# Substitutions in a minibinder against a Rhodococcus protein

The target is a putative glycosyltransferase from Rhodococcus, or possibly one domain of it.

Target sequence: MTRPKLSVVIPAYNNAPYIEATVESVLGQDFGDFELIVADHSSTDGTADLLGKYAGDRRVTLLSTPAGGGAPRNWQRVTAEATGEYVKLVCGDDLLYPGALAAQVAALDAHPSAVAVASRRDILDARGTKMIGGRGLQGLSGLVPGEEAIRRTVRLGTNVFGEPMCVTMRRDALERAGGWDGRFPYLIDMASYTKVLFHGDLYALRQVVGGFRVSAGQWSVALVADQARQAKAYHRWVAGQLPGGLRAADVWQGNRRAELAALQRRVFYTVFRSRLSPP

Starting binder: MIEINSEDEFYRLLAYLMIEYSKDGGREELLDVLFELEKEFKKGKRKISLEEAFEILEKLPSKDYEKFKKIIKKAFEKFEKYKEKQEAKKQ

Predicted complex (target, then binder):
Amino acid sequence: MTRPKLSVVIPAYNNAPYIEATVESVLGQDFGDFELIVADHSSTDGTADLLGKYAGDRRVTLLSTPAGGGAPRNWQRVTAEATGEYVKLVCGDDLLYPGALAAQVAALDAHPSAVAVASRRDILDARGTKMIGGRGLQGLSGLVPGEEAIRRTVRLGTNVFGEPMCVTMRRDALERAGGWDGRFPYLIDMASYTKVLFHGDLYALRQVVGGFRVSAGQWSVALVADQARQAKAYHRWVAGQLPGGLRAADVWQGNRRAELAALQRRVFYTVFRSRLSPP
Amino acid sequence: MIEINSEDEFYRLLAYLMIEYSKDGGREELLDVLFELEKEFKKGKRKISLEEAFEILEKLPSKDYEKFKKIIKKAFEKFEKYKEKQEAKKQ
């Protein structure tokens, strides 16, 4: 049985403006030992039709996911088809930069105790223009115990590991963790990384590996308030999971910083609303 | 003394503070200034002075007050220029 080194999985939903750029940013990588699995989640904007041109690429498997169940359903569906030693989820509107896959695979190969590698990303507007450069991994560099990385993201009140396109995980560690965890619907990525990091170290690779697009649909006032609430619930959950718990000061500071992140999102949406709308 | 005439203007002031904040590496004391300014705005406060922002900062445990005051001052100056440009466009 020939297992690829890496599975790249794309849960696509109504990504017609972006999906081709996303897929081509993966297929154009200088690392070649991967499979690409794309699951269209019953899109209504032509996403599935655009994906059809990749059906002839031997690295690509195209899937359909029935409507319903939200992001957790499609993330689990597309990930369940992965066979690689490593797995990476890329959302259908993100961009990988040249060298991203090679760098993250090399980091995991070089550090057997690491169950995940995380990197930084740029924040892009709807047109793909950089708004903020090099975000993520605050206070983390190199090989870090998984517990320490979890304590850091709690203390900072934000997802220091980044969106899924910033992270590559050992597939068996993700399986042992129970796959993608939807208990905090707006924090599927961070909650799932946390469970993976109970099984090993993080490698914090400070390279910028891609661009995360933001749009008006991602930044509603209701979403921002709910994300802060879920972040505080996540901190309470982590405090119950870690041996020795969390320091009360770190939870307090993390909760305060989660409220500040919600403020930052309100500012971002208000000030940059014209850049977050499609042309 | 800056008068905040809309929610949009308030969040633009915070944007200028956040820009200067990120240039300085995200210092904890500056986060508290942002938080307290929004808290007062939500209570209905619409006149904000540079001195009031300094008073918030001075209540925090810090050894770098003069550095943080320069950061806050720069953000207020940029916001004042933004407001002047917006008033000129209304002619």
């Amino acid at each position: 049985m020939t297992r690829p080194k890496l599975s790249v999985v794309i849960p696509a939903y109504n990504n017609a403006p972006y999906i081709e750029a996303t897929v081509e940013s993966v297929l154009g990588q200088d690392f070649g030992d991967f499979e690409l699995i794309v699951a269209d989640h019953s899109s209504t904007d032509g996403t599935a039709d655009l994906l059809g041109k990749y059906a002839g690429d031997r690295r690509v498997t195209l899937l359909s996911t029935p409507a319903g169940g939200g992001a957790p359903r499609n993330w689990q569906r597309v990930t369940a088809e992965a066979t690689g030693e490593y797995v990476k989820l890329v959302c259908g509107d993100d961009l990988l930069y040249p060298g991203a896959l090679a760098a993250q695979v090399a980091a995991l190969d070089a550090h057997p105790s690491a169950v995940a590698v995380a990197s930084r990303r740029d924040i892009l507007d709807a047109r793909g223009t950089k708004m903020i450069g090099g975000r993520g991994l605050q206070g983390l560099s190199g090989l870090v115990p998984g517990e320490e990385a979890i304590r850091r993201t709690v203390r900072l009140g934000t997802n220091v590991f980044g969106e899924p396109m910033c992270v590559t995980m050992r597939r068996d560690a993700l399986e042992r963790a129970g796959g993608w965890d939807g208990r905090f619907p707006y924090l599927i990525d961070m909650a799932s990384y946390t469970k993976v990091l109970f099984h090993g170290d993080l490698y914090a690779l400070r390279q910028v590996v891609g661009g995360f697009r933001v749009s008006a649909g991602q930044w509603s006032v209701a979403l921002v308030a709910d994300q802060a609430r879920q972040a505080k619930a996540y901190h309470r959950w982590v405090a119950g999971q870690l041996p020795g718990g969390l320091r009360a000061a770190d939870v307090w500071q993390g909760n305060r910083r989660a409220e500040l992140a919600a403020l930052q999102r309100r500012v971002f949406y208000t000030v940059f609303r014209s850049r977050l709308s499609p042309p | 003394m800056i008068e905040i005439n809309s929610e949009d203007e308030f969040y633009r002031l915070l944007a200028y503070l956040m820009i200067e904040y990120s240039k300085d590496g995200g210092r904890e004391e500056l986060l508290d200034v942002l938080f307290e300014l929004e808290k007062e705005f939500k209570k209905g406060k619409r006149k904000i002075s540079l001195e009031e922002a300094f008073e918030i900062l001075e209540k925090l445990p810090s050894k770098d007050y003069e550095k943080f005051k320069k950061i806050i001052k720069k953000a207020f100056e940029k916001f004042e220029k933004y407001k002047e440009k917006q008033e000129a466009k209304k002619q």

Every structure described here, and every rise, fall or lack of change in binding, is a prediction rather than a measurement.

## 1. Position 11

The first variant puts glutamine in place of the binder's Tyr11, which rests against the target's Leu263, Arg266, Val267 and Thr270. Computed binding goes down, and the starting design remains the current lead. No reliable pose emerges. A flexible polar chain is probably a poor replacement for a ring covering this largely nonpolar patch.

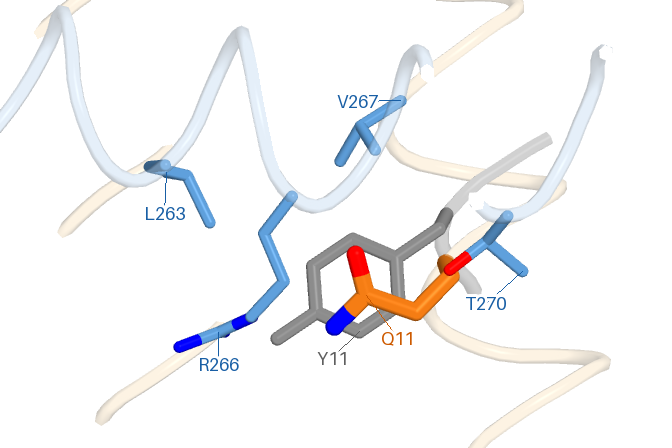
Glutamine (orange) in place of Tyr11 (gray), with the target's Leu263, Arg266, Val267 and Thr270 (blue). In every panel, a dashed line is a polar contact in that particular model; the text counts only contacts that most of the models share.

## 2. Positions 11, 28 and 32

Phenylalanine goes in place of Tyr11, and glutamines in place of Glu28 and Asp32, both salt-bridged to the target's Arg256. Again computed binding goes down, and the variant is dropped. Its placement is uncertain, so the cause could be the missing hydroxyl, the neutralized acids or both.

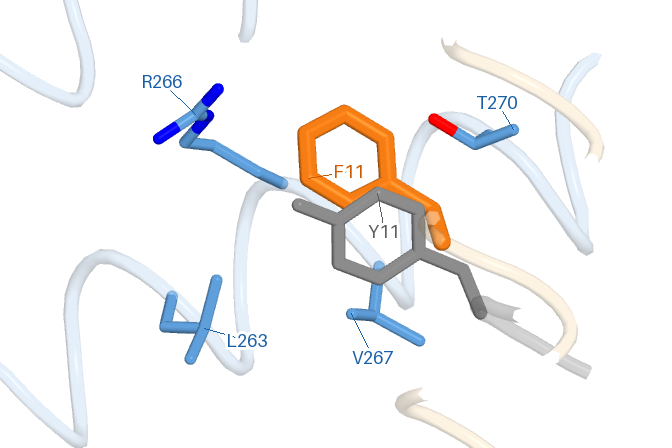
Phenylalanine in place of Tyr11, with target Leu263, Arg266, Val267 and Thr270.

## 3. Position 35

This variant has leucine in place of Phe35, which makes no consistent contact with the target. Computed binding goes up sharply, making it the current lead. Leu35 only grazes target Leu263 and Arg266, but the binder's Leu31 gains target Glu259, and its Glu7 reaches Thr270 and takes over the Arg273 salt bridge from Asp8. The smaller side chain may let the binder's helices seat better.

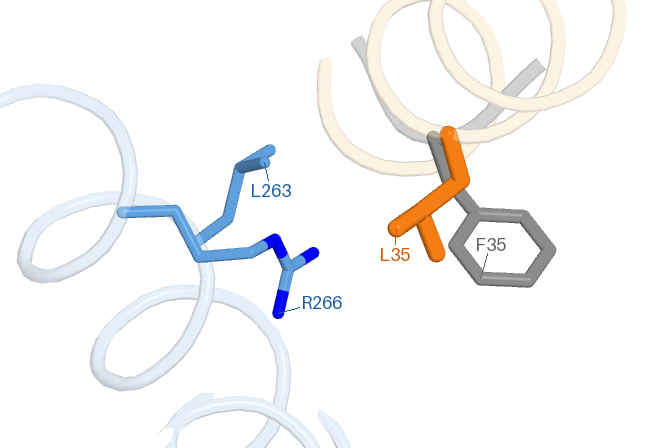
Leucine in place of Phe35, with target Leu263 and Arg266 and the old binder overlaid on the new pose.

## 4. Positions 28, 31 and 38

Methionine stands in place of Glu28, and glutamines in place of Leu31 and Glu38. In the current lead, these acids pair with target Arg257 and Arg266 respectively, while Leu31 lies against Arg256, Glu259 and Leu260. Computed binding goes down, so none is kept. The binder shifts: Met28 has no stable contact, Gln31 retains only Leu260, and Gln38 meets Leu263. Lost charge pairing and reduced packing may both contribute.

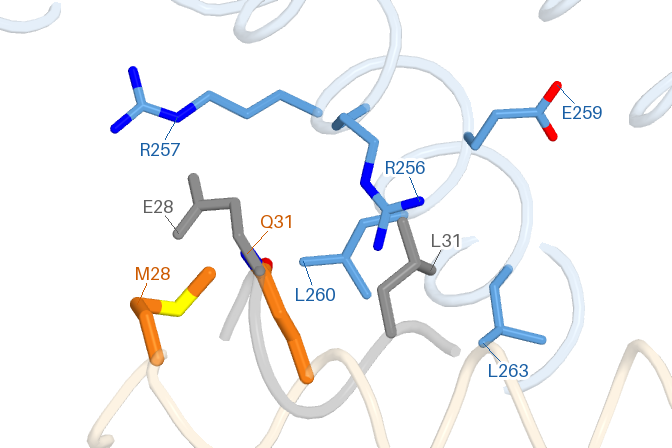
Glutamine in place of Leu31 and methionine in place of Glu28, with target Arg256, Arg257, Glu259 and Leu260.

## 5. Position 7

Aspartate is tried in place of Glu7, which contacts target Thr270 and pairs with Arg273. Computed binding stays about level, and the current lead stands. The shorter Asp7 just brushes Thr270, but the binder's Asp8 picks up Arg273, plausibly making up the loss.

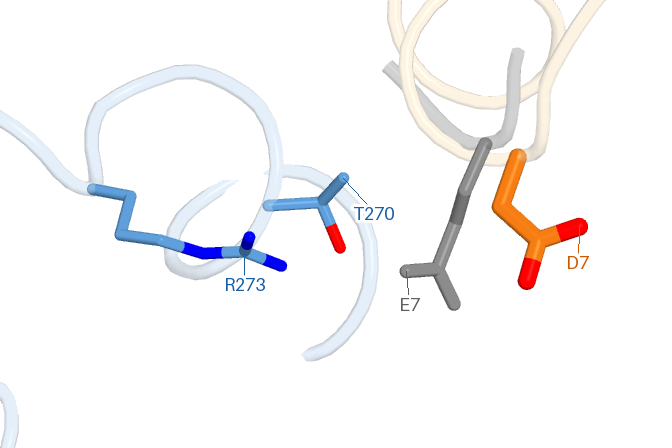
Aspartate in place of Glu7, with target Thr270 and Arg273.

## 6. Position 31

The single substitution is methionine in place of Leu31, the neighbor of target Arg256, Glu259 and Leu260. With it, computed binding goes down, and leucine stays. Met31 holds only Leu260, and the binder's Glu7 loses Thr270 and Arg273. Branched leucine seems to fit this version of the interface better.

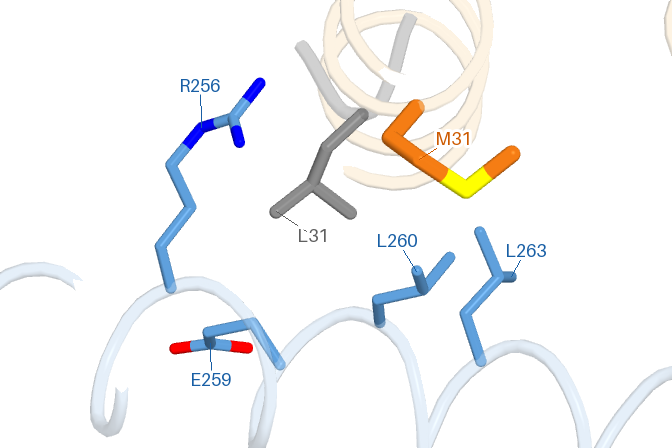
Methionine in place of Leu31, with target Arg256, Glu259, Leu260 and Leu263.

## 7. Positions 18, 42 and 70

Leucines go in place of Met18 and Lys42, and glutamate in place of Lys70. Met18 touches target Leu263, Gln264 and Val267, Lys42 sits near Arg266, and Lys70 has no regular partner. Computed binding goes up, and all three enter the current lead. Leu18 keeps Gln264 and Val267, while Leu42 and Glu70 make no lasting contact. Relief of repulsion between Lys42 and Arg266 is one possible explanation, though no substitution is tested alone.

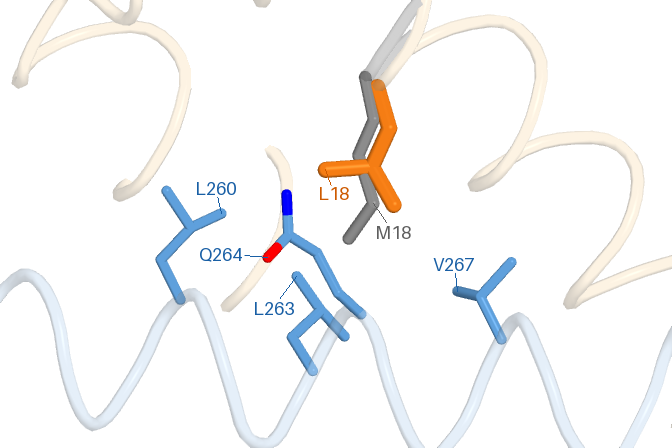
Leucine in place of Met18, with target Leu260, Leu263, Gln264 and Val267.

## 8. Positions 12, 28 and 34

Here glutamates are in place of Arg12 and Leu34, and lysine in place of Glu28. Arg12 leans on target Val271, Leu34 on Leu263, and Glu28 on Trp252 while pairing with Arg256. Computed binding goes down steeply, and the variant is discarded. Glu12 hardly reaches Val271, Glu34 brings a charge against Leu263, and Lys28 trades the salt bridge for a backbone hydrogen bond to Arg256. The last two look like chemical mismatches.

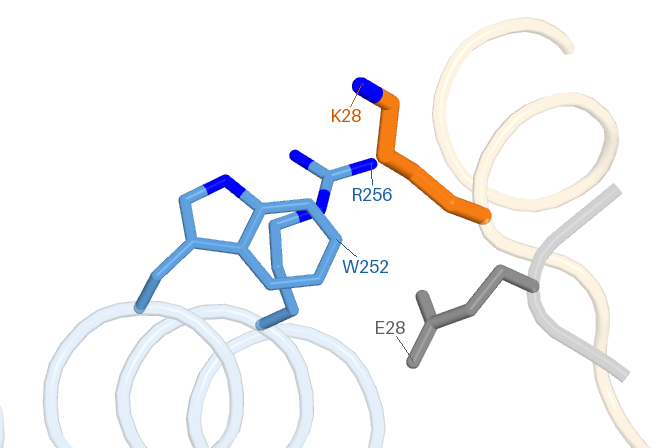
Lysine in place of Glu28, with target Trp252 and Arg256.

## 9. Positions 14, 22 and 38

This variant carries methionine in place of Leu14, glutamine in place of Ser22 and histidine in place of Glu38. Leu14 contacts target Val267, Ser22 has no steady partner, and Glu38 pairs with Arg266. Computed binding goes up, giving a new current lead. Met14 and His38 both meet Leu263, Gln22 skims Gln264, and the binder's Asp8 now pairs with Arg266. Fuller coverage of Leu263, with Arg266 still paired, may explain the gain.

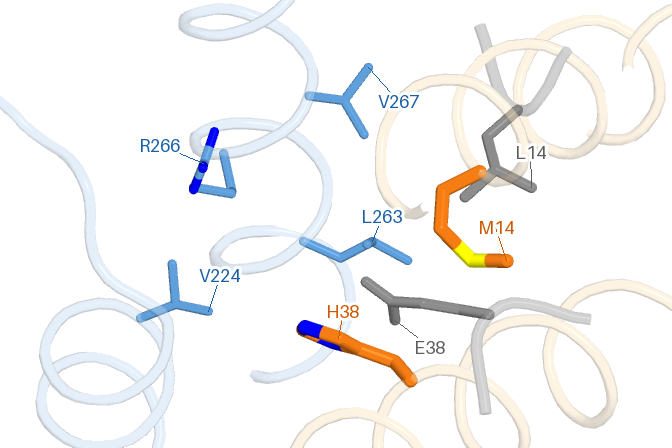
Methionine in place of Leu14 and histidine in place of Glu38, with target Val224, Leu263, Arg266 and Val267.

## 10. Positions 8, 11 and 32

Tyrosine goes in place of Asp8, tryptophan in place of Tyr11 and glutamine in place of Asp32. Asp8 pairs with target Arg266 and Arg273, Asp32 pairs with Arg256, and Tyr11 covers the patch around Val267. By a wide margin, computed binding goes down, and the set is rejected. Trp11 keeps tyrosine's partners, but Tyr8 only rests on Thr270 and Gln32 offers Arg256 just a hydrogen bond. The lost salt bridges are the likeliest cause.

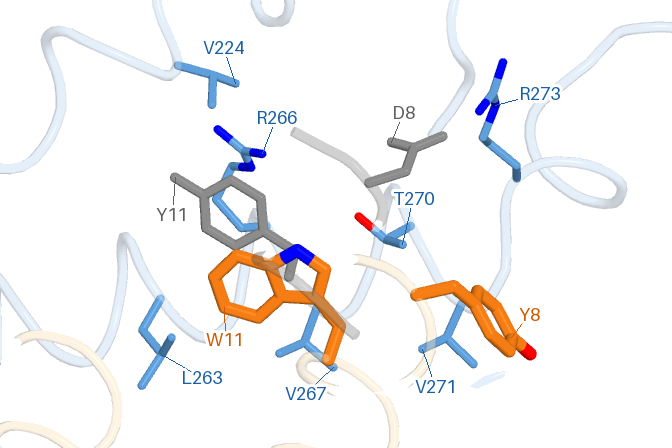
Tryptophan in place of Tyr11 and tyrosine in place of Asp8, with target residues including Arg266, Val267, Thr270 and Arg273.

## 11. Positions 8, 34 and 38

Tryptophans stand in place of Asp8 and His38, and tyrosine in place of Leu34. Asp8 pairs with target Arg266 and Arg273, and the other two flank Leu263. Computed binding goes down a long way, leaving the current lead unchanged. The model finds no dependable pose, perhaps because the rings crowd the interface while an acid is lost.

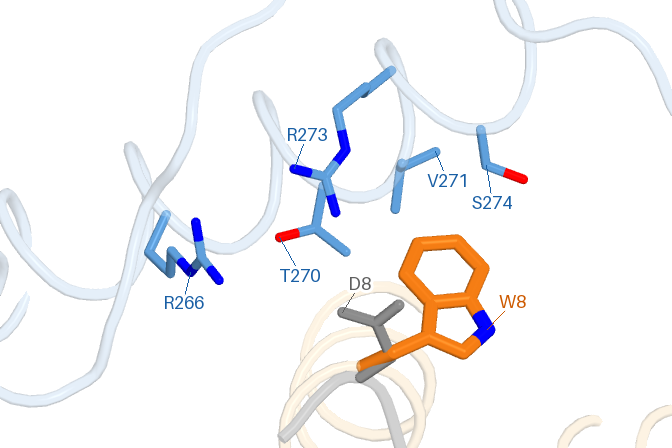
Tryptophan in place of Asp8, with target Arg266, Thr270, Val271 and Arg273.

## 12. Positions 34, 35 and 42

Phenylalanines go in place of Leu34 and Leu42, and alanine in place of Leu35. Leu34 contacts target Leu263, Leu42 grazes Val221, and Leu35 now sits against Arg256, Glu259 and Leu260. Computed binding goes down heavily, and all three leucines are retained. The pose is unresolved, but alanine may leave a gap while the rings add awkward bulk.

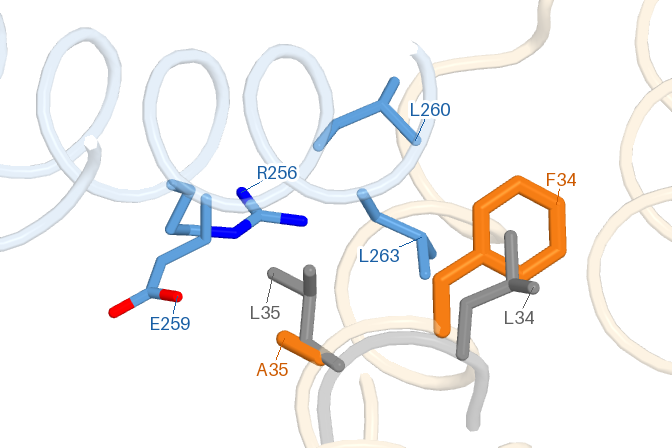
Alanine in place of Leu35 and phenylalanine in place of Leu34, with target Arg256, Glu259, Leu260 and Leu263.

## 13. Positions 14, 28 and 42

The substitutions are isoleucine in place of Met14, aspartate in place of Glu28 and lysine in place of Leu42. The old residues respectively touch target Leu263, pair with Arg256 and brush Val221. Computed binding goes down markedly, and none carries forward. Ile14 adds Val267, but Asp28 appears too short for the salt bridge. Lys42 has no firm contact, though its charge might help explain why the binder's Asp8 loses Arg266.

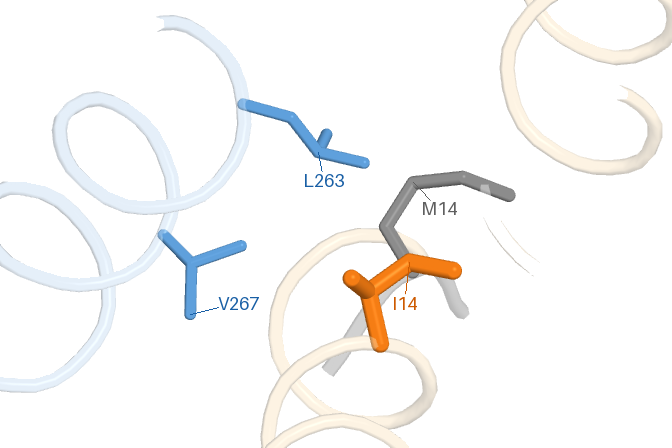
Isoleucine in place of Met14, with target Leu263 and Val267.

## 14. Positions 7, 31 and 60

Aspartate goes in place of Glu7, methionine in place of Leu31 and glutamate in place of Leu60. Glu7 now contacts target Val221 and pairs with Arg266, Leu31 touches Arg256 and Leu260, and Leu60 lies in a loop without stable target contact. Computed binding goes up, and this becomes the current lead. Asp7 keeps only Val221, Met31 keeps both partners, and Glu60 gains none, so the contacts do not explain the rise. Earlier, Asp7 alone was neutral and Met31 alone unfavorable, suggesting a role for Glu60 or the changed surroundings.

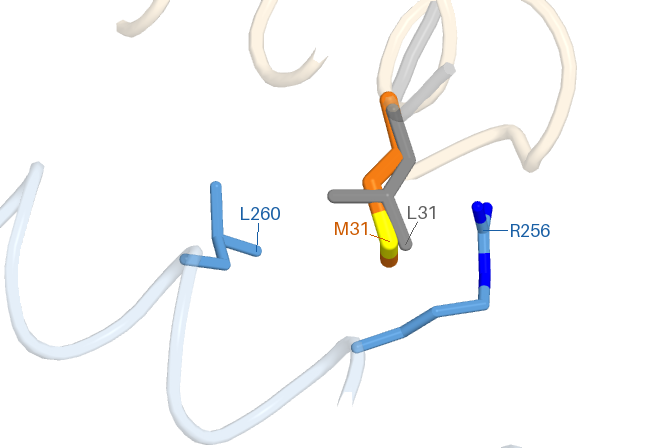
Methionine in place of Leu31, with target Arg256 and Leu260.

## 15. Positions 14, 34 and 35

Tryptophan is put in place of Met14, isoleucine in place of Leu34 and glycine in place of Leu35. The first two contact target Leu263, and Leu35 contacts Arg256, Glu259 and Leu260. Computed binding goes down substantially, and the current lead holds. In an altered pose, Trp14 spans Leu263, Gln264 and Val267, but Ile34 disengages and Gly35 scarcely meets Leu260. Glycine probably removes packing and may also loosen the helix.

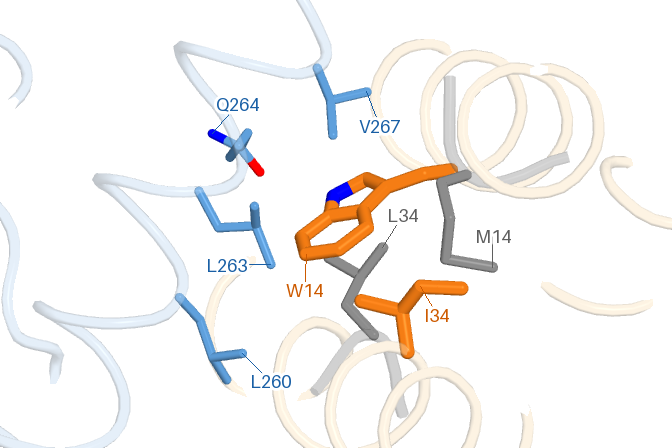
Tryptophan in place of Met14 and isoleucine in place of Leu34, with target Leu260, Leu263, Gln264 and Val267 and the old binder overlaid on the new pose.

## What the predictions favor

The best design is variant 14, which also carries the substitutions of variants 3, 7 and 9. Its predicted binding is far above that of the start, and its interface is modelled with confidence.

Final binder: MIEINSDDEFYRLMAYLLIEYQKDGGREELMDVLLELHKEFLKGKRKISLEEAFEILEKEPSKDYEKFKEIIKKAFEKFEKYKEKQEAKKQ

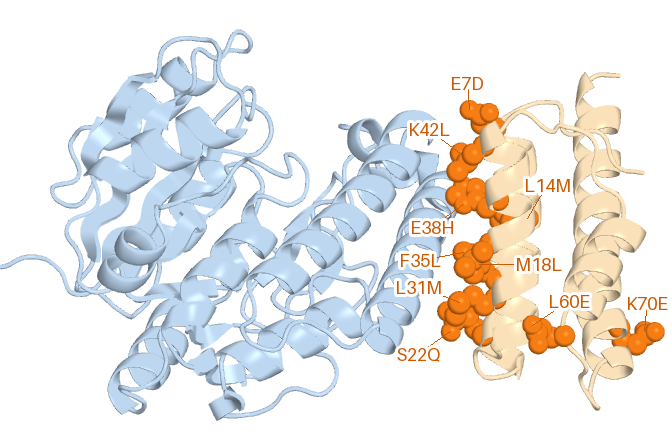
The final complex, with the target pale blue, the binder pale orange and side chains that differ from the start as orange spheres.

The predictions favor two binder helices covering the target's helical strip of Leu260, Leu263 and Val267. Binder Tyr11 supplies a broad ring, Met14, Leu34 and His38 surround Leu263, and Leu18 covers Val267. Leucine at binder position 35, the clearest single gain, sits with Met31 over Leu260.

Around this core, the target's arginines appear to want acids: Asp8 for Arg266 and Arg273, and Glu28 and Asp32 for Arg256.

The predictions argue against glutamine at binder position 11 and phenylalanine at 35. Evidence from combined substitutions also discourages removing those acids, shortening Glu28, restoring lysine at 42, shrinking Leu35 to alanine or glycine, and placing a charge or larger rings against the target's Leu263.